# Editing a Minibinder Against a Pseudomonas Hydrolase

The target is a hydrolase, or possibly one domain of it, from an unclassified Pseudomonas.

Target sequence: MRQVLLINQVQSTFEPPEWLVDGVRALSAQILTFGALTLHDEAHTPFQQQAGWHPAASDHCMHEADRVFIKHGYGLGREALDCLRELHPERVLVCGVGADSGLLAVGFSLFDAGLTPTLVTDLTIGSWLDRSGHTGMALWAEHLQRVTTRAEVLASLQVAG

Starting binder: SELSELLPGYSEEDVEFLAEYFEYLGEDKGVELDDEDIVELLQLFDEYADEIDEDLGEEERKRIMRNPADIIFSFFVRRKRNRQ

Here is the predicted structure of the unmutated complex.
């Protein structure tokens, strides 16, 4: 199965717990991996004007990635979607932070581009509204349908060539 | 011919281009590559990249192949580095 991993917002701005950082690092070692890194740019996405808050203007992915997509808002931009479409994956595995916010928006962006986003639920947490991620996972299951687990992903990679 | 068997959806010319491009990436990034590394890179390319439209011109095919090749090269290098 052609599949890639997109890790969203596992960066110090969003204070991911150690188990999540360790988990995405372990999974990323097994599969071609992208990072989505949210950085503030008020001219692109006026967070301060609209919300009275903004992410850091400088940060980094707390995991390795074969390409990093910088985003200034919630969803993925055209450059990121075009890059992923050139690989023609059968699915894009998605995990990380913001299941009810930025991660969900990334999911809709991927869905709209035909990239078959699939959430890795046990490597996912929510926004500050619900860090457990259960609210966001329910929204994902309702609207995007496809969910999986770390163990199922690893099993899908064990097919001998 | 031997290498072209690793990418059955690609012409012999496209496979030769990819092998040469991977050698260029190795030189550009300071990574030593032997013949077995090139085979592994082509196997990874076959695993992660879809077949290319035969009707596209040579330059368009090369352009389309470079993006996945760059990404696959990155994955190969970090996997090789992480082997214990």
């Amino acid at each position: 199965m052609r599949q890639v991993l997109l890790i969203n917002q596992v960066q110090s701005t969003f204070e991911p717990p150690e188990w999540l950082v360790d988990g995405v690092r372990a999974l990323s070692a097994q599969i071609l991996t992208f990072g989505a890194l949210t950085l503030h740019d008020e001219a692109h996405t006026p967070f301060q004007q609209q919300a009275g808050w903004h992410p850091a203007a400088s940060d980094h992915c707390m995991h390795e990635a074969d390409r990093v997509f910088i985003k200034h808002g919630y969803g993925l931009g055209r450059e990121a979607l075009d890059c992923l479409r050139e690989l023609h994956p059968e699915r894009v595995l998605v995990c990380g932070v913001g299941a009810d916010s930025g991660l969900l928006a990334v999911g809709f962006s991927l869905f709209d581009a035909g990239l078959t986003p699939t959430l890795v639920t046990d490597l996912t947490i929510g926004s500050w509204l619900d860090r457990s991620g259960h609210t966001g996972m329910a929204l994902w299951a309702e609207h995007l349908q496809r969910v999986t687990t770390r163990a199922e992903v690893l099993a899908s990679l064990q097919v001998a060539g | 011919s031997e290498l072209s068997e690793l990418l059955p959806g690609y012409s012999e010319e496209d496979v030769e281009f990819l092998a040469e491009y991977f050698e260029y990436l190795g030189e550009d990034k300071g990574v030593e590559l032997d013949d077995e590394d090139i085979v592994e890179l082509l196997q990874l390319f076959d695993e992660y990249a879809d077949e290319i439209d035969e009707d596209l011109g040579e330059e368009e095919r090369k352009r389309i192949m470079r993006n996945p090749a760059d990404i696959i090269f990155s994955f190969f290098v970090r996997r090789k580095r992480n082997r214990q």

All structures and binding effects described here come from computation, not from experiment.

## Helix 3, the loop and helix 4

Step 1 makes the binder edits A49->G/S74->T. Loop residue A49 grazes target R2 and L87, while S74, on helix 4, hydrogen bonds to target D66. With the starting design as the baseline, the pair lowers predicted affinity. T74 still rests against D66 but loses the hydrogen bond, and binder Y48 loses its bond to the target L32 backbone. Threonine's branch may misdirect the hydroxyl, though a more flexible loop could also contribute.

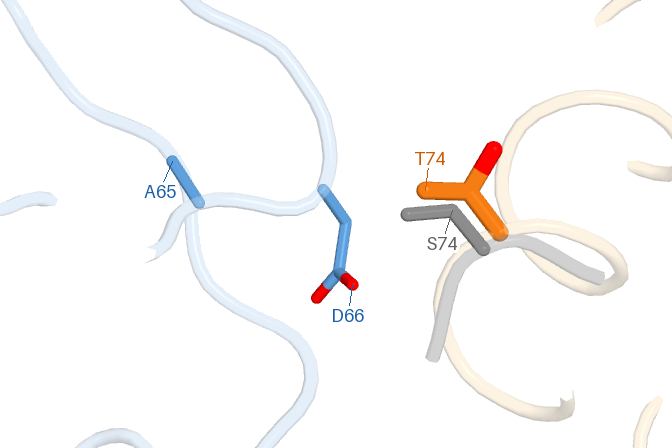
S74->T near target A65 and D66, with the old side chain gray, the new one orange and target residues blue. Each close-up shows one of several predicted models, with close polar atoms joined by dashes; the text goes by what most predictions agree on, which may be fewer bonds.

Step 2 tries E47->P/R79->I. E47, on helix 3, brushes target R2, and R79, on helix 4, brushes target A29. These edits are expected to weaken the complex greatly. No reliable binding pose emerges. Such light contacts do not explain this, but proline lacks a backbone NH and may disrupt helix 3.

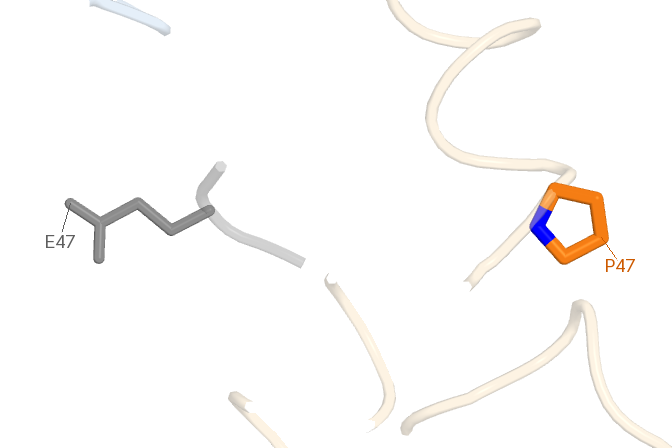
E47->P laid onto the earlier pose, with no target residue close enough to draw.

Step 3 combines E47->M/Y48->T/N67->H. E47 is peripheral, but its neighbor Y48 lies against target V4 and L32 and bonds to the L32 backbone. Binder N67 hydrogen bonds to target R67 and E86. For predicted binding, the combination is very harmful. H67 keeps those bonds and M47 remains marginal, whereas T48 touches only target L87. Losing tyrosine's reach is the likeliest cause.

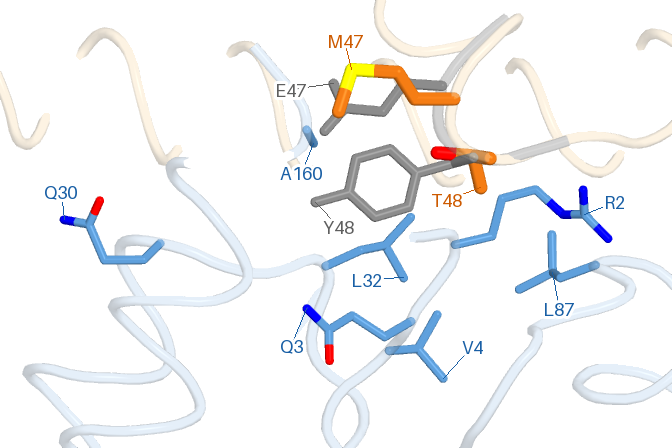
Y48->T and E47->M with target R2, V4, L32 and L87.

Step 4 introduces S74->Y/F75->M. Beside the S74 bond to target D66, the F75 ring covers target Q30, I31, L32 and D66. The pair pushes modelled binding sharply downward. The binder finds no dependable pose, perhaps because tyrosine crowds a serine-sized space while methionine cannot replace a flat ring.

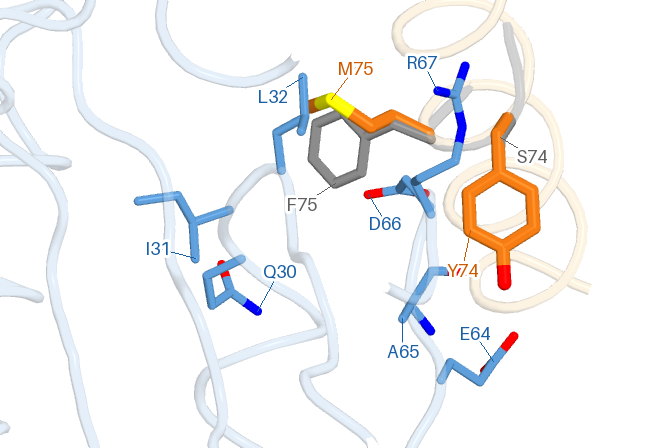
F75->M and S74->Y laid onto the earlier pose, near target Q30, I31, L32 and D66.

Step 5 tests E47->L/D70->N, replacing acids that lightly touch target R2 and R67, respectively. The computed verdict is a large loss. The binder shifts, N70 hydrogen bonds to target H134, and the salt bridge from binder R81 to target E64 disappears. The acids may help orient the binder toward the arginines, even without close contact.

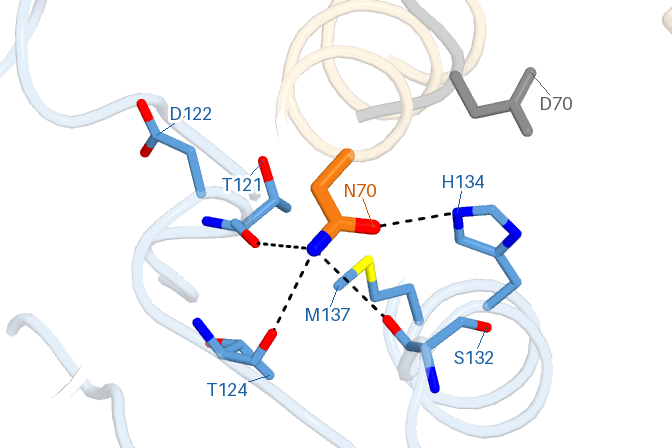
D70->N near target S132, H134 and M137, with the old binder laid onto the new pose.

Step 6 pairs D50->E/F75->M. In the loop, D50 forms a salt bridge with target R2 and leans on target H88, while F75 covers the target's Q30 to L32 stretch. Relative to the working design, the variant greatly reduces predicted binding. E50 preserves the aspartate's contacts, but M75 gives up Q30 and I31, which points to the missing ring.

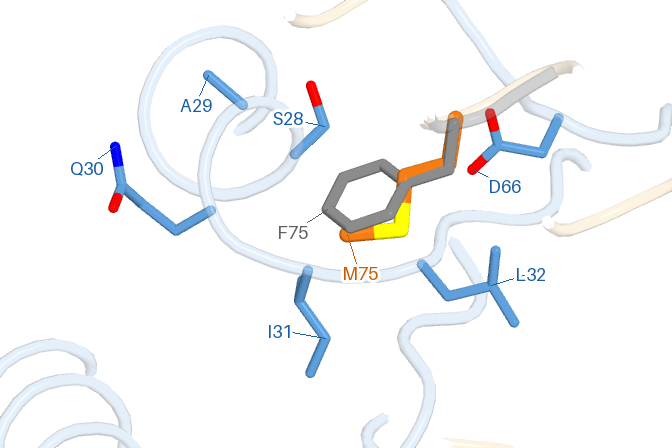
F75->M with target Q30, I31, L32 and D66.

## Around target R67, E86 and L32

Step 7 makes D50->P/N67->D, changing the partner of target R2 and the amide that bonds to target R67 and E86. Against the working design, the pair raises predicted affinity, and both edits are carried forward. D67 forms a salt bridge with target R67, although it sits near the like-charged E86. P50 gives up the R2 bridge, while binder Y48 now contacts R2 and moves its backbone bond from target L32 to Q3. The new charge pair, a stiffer loop or both may be responsible.

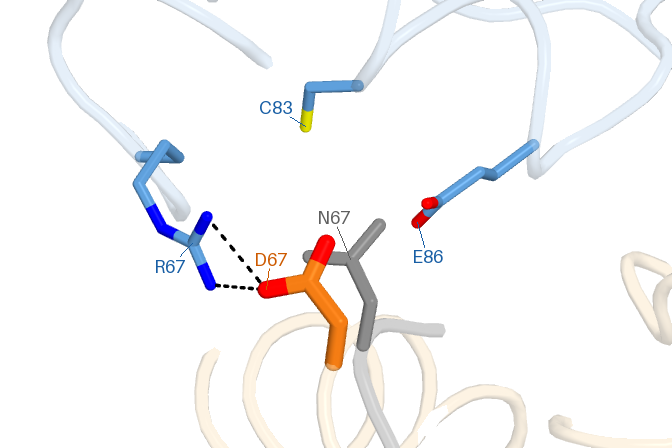
N67->D with target R67, C83 and E86.

Step 8 tries E36->A/F75->A. E36, on helix 3, has no lasting target contact, and F75 lies across target Q30, I31 and L32. The edits are expected to weaken the complex severely. A75 retains only the backbone hydrogen bond to target D66. A methyl group presumably leaves the surface beneath the ring uncovered.

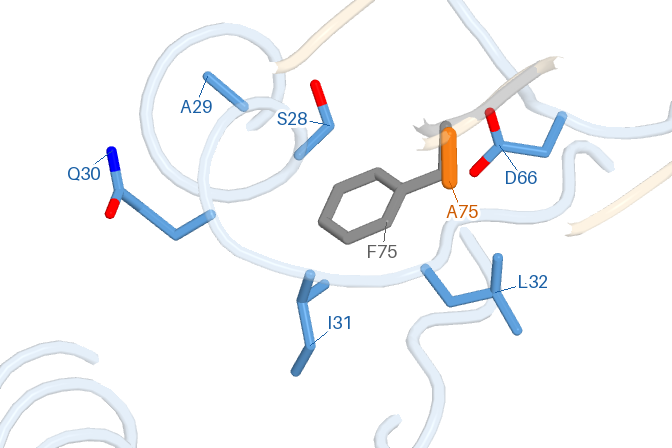
F75->A with target Q30, I31, L32 and D66.

Step 9 tests E36->A/P68->V. E36 is away from the interface, and P68, on helix 4, skims target E86 and L87. For predicted binding, the pair is beneficial, and it joins the working design. V68 packs against L87, binder R63 forms a salt bridge with E86, and binder I64 settles against E86 too. Valine plausibly supplies a better hydrophobic fit and restores a backbone NH. A36 still touches nothing, and its presence here suggests that F75->A drove the loss in step 8.

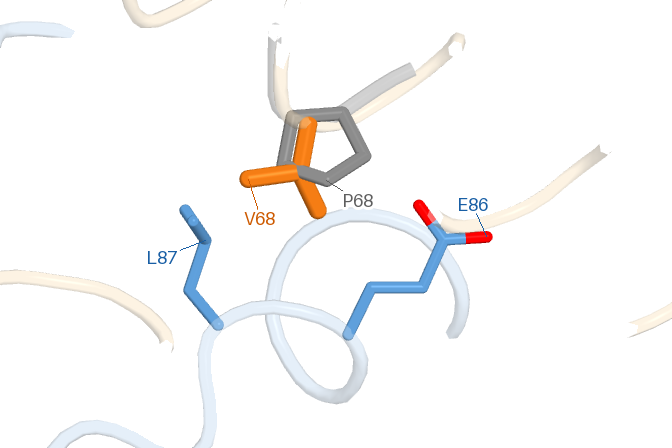
P68->V beside target E86 and L87.

## Along helix 4

Step 10 combines D70->S/I72->M/F75->L. D70 grazes target R67, I72 grazes target L32, and F75 spans target Q30 to L32. Together the edits push computed binding downward. S70 loses contact, and M72 and L75 both pack against L32, but Q30 and I31 are left behind. Hydrophobicity alone seems insufficient at position 75.

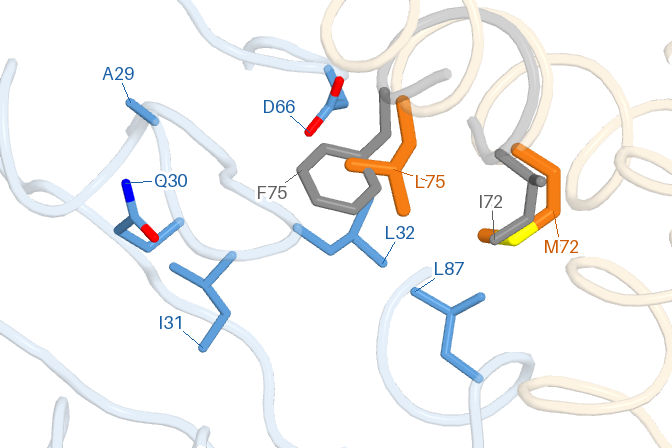
F75->L and I72->M with target Q30, I31 and L32.

Step 11 makes M65->L/F75->A, altering a residue without stable target contact and the ring over target Q30 to L32. The predicted result is a loss. L65 makes no contact either, and A75 again keeps only its backbone bond to target D66. The drop is milder than in step 8, but both the working design and the accompanying edit differ.

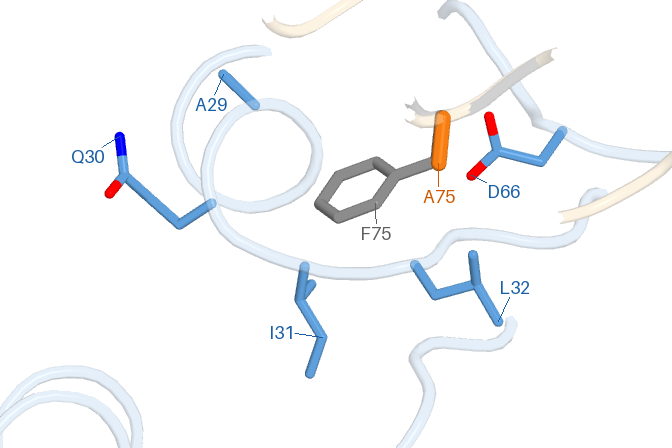
F75->A with target A29, Q30, I31 and L32.

Step 12 introduces S74->N/F75->V, replacing the hydroxyl that bonds to target D66 and the ring beside it. The variant greatly reduces modelled binding. No trustworthy pose remains. Both new residues favor helices only weakly, and valine is probably too short for the ring's role.

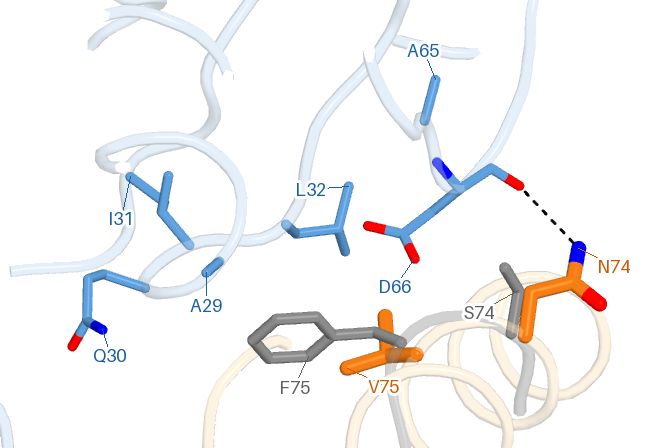
F75->V and S74->N laid onto the earlier pose, near target I31, L32 and D66.

Step 13 tries I64->V/F75->T. Binder I64 rests on target E86, and F75 on target Q30, I31 and L32. Compared with the working design, the pair lowers predicted affinity steeply. V64 keeps its contact, and T75 touches L32 and adds a hydrogen bond to target D66. That bond apparently cannot repay the lost packing on Q30 and I31.

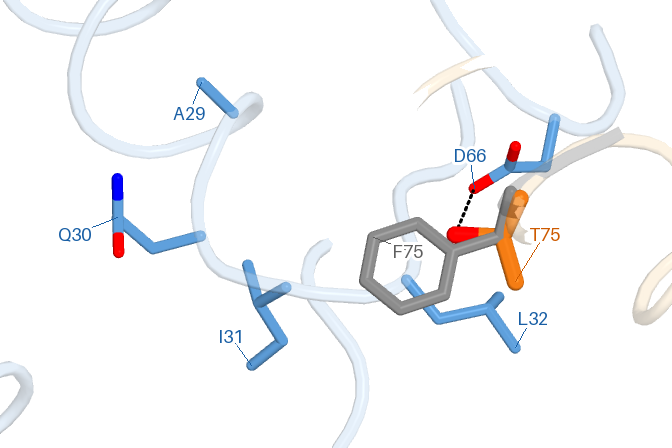
F75->T with target Q30, I31, L32 and D66.

Step 14 tests I64->N/I72->Y, at the binder's contact with target E86 and its light touch on target L32. These edits are expected to weaken the complex considerably. N64 stays against E86 and Y72 packs onto L32, but binder Y48 loses target V4 and L32. The added ring may displace Y48, though the polar residue at 64 could share the blame.

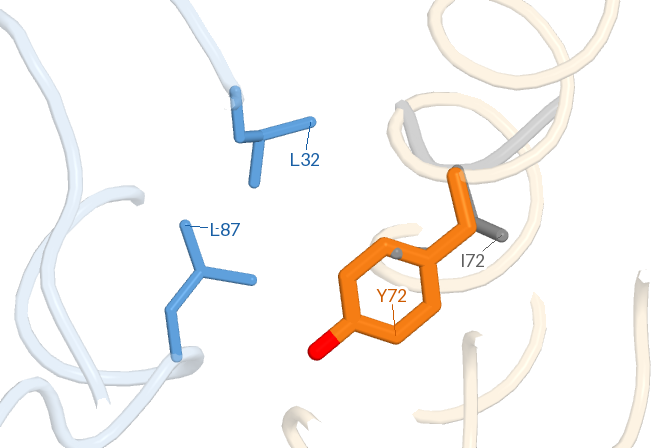
I72->Y with target L32 and L87.

## The loop and the helices before it

Step 15 combines L42->A/E47->Y/A49->F. L42, on helix 3, and A49, in the loop, have no persistent target contact, while E47 brushes target R2. For predicted binding, the set is essentially inconsequential, and it is not kept. Y47 packs against R2 and bonds to the target M1 backbone, but binder P50 loses R2, and F49 only skims target E86. The gains and losses may cancel.

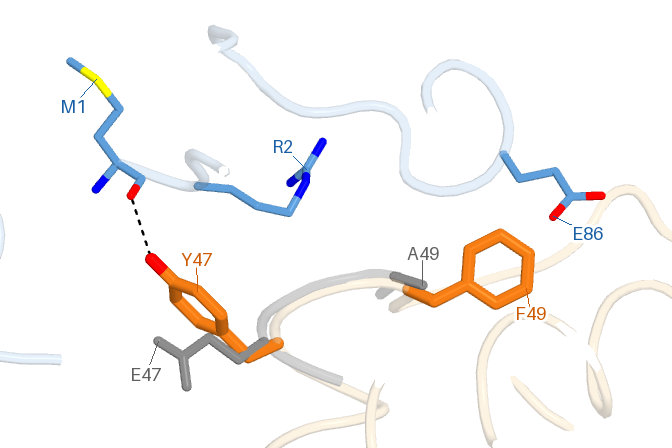
E47->Y and A49->F with target M1, R2 and E86.

Step 16 makes E23->R/L42->A/A49->F. Neither E23, on helix 2, nor the other replaced residues contact the target consistently. The set pushes predicted binding upward and is kept. F49 now packs against target L87, and binder Y48 regains its bond to the target L32 backbone, while R23 and A42 stay clear of the target. Hydrophobic cover for L87 is a plausible reason. However, step 15 also contains F49, so retaining E47 or adding R23 may matter too.

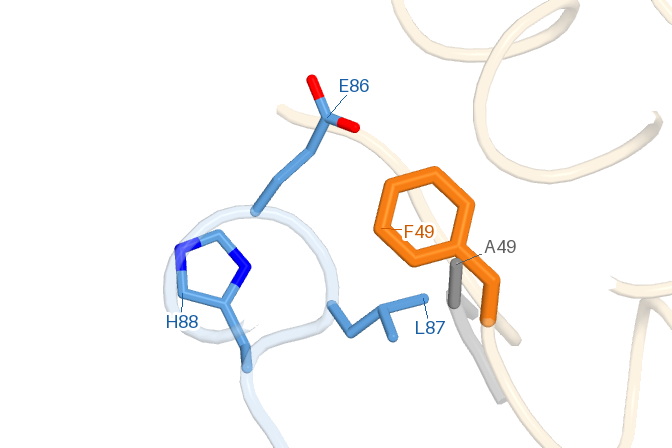
A49->F with target E86, L87 and H88.

## The assembled interface

The best design comes from step 16 and carries E23->R/E36->A/L42->A/A49->F/D50->P/N67->D/P68->V. It is predicted to bind far better than the start, with a confidently modelled interface.

Final binder: SELSELLPGYSEEDVEFLAEYFRYLGEDKGVELDDADIVELAQLFDEYFPEIDEDLGEEERKRIMRDVADIIFSFFVRRKRNRQ

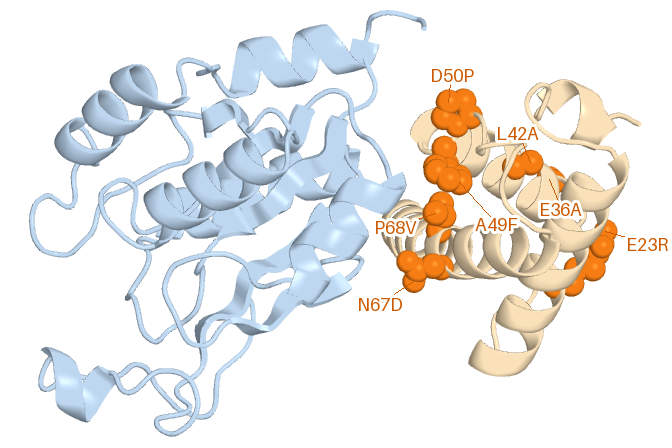
The final complex, with the target pale blue, the binder pale orange and side chains that differ from the start as orange spheres.

## What this target wants from a binder

The predictions favor a hydrophobic center built around target L32. Binder F75 covers Q30 to L32, Y48 spans V4 and L32, and I71 contacts L32, F34 and R67. Every variant replacing F75 fares worse, although each carries other edits. Nonpolar side chains at binder positions 49 and 68, here phenylalanine and valine, extend this cover to target L87.

Around that center, the models favor complementary polar groups: a small hydroxyl at binder 74 for target D66, an acid at 67 for target R67, and arginines at 63, 78 and 81 for target E86, D66 and E64, respectively. Those arginines and I71 are never edited, so their importance is inferred from contacts alone. The loop's salt bridge to target R2 appears dispensable, at least with P50 and D67 together.

The predictions argue against giving up the rings at binder 48 and 75 and against enlarging S74. More tentatively, they disfavor proline at 47, tyrosine at 72 and loss of the acid at 70.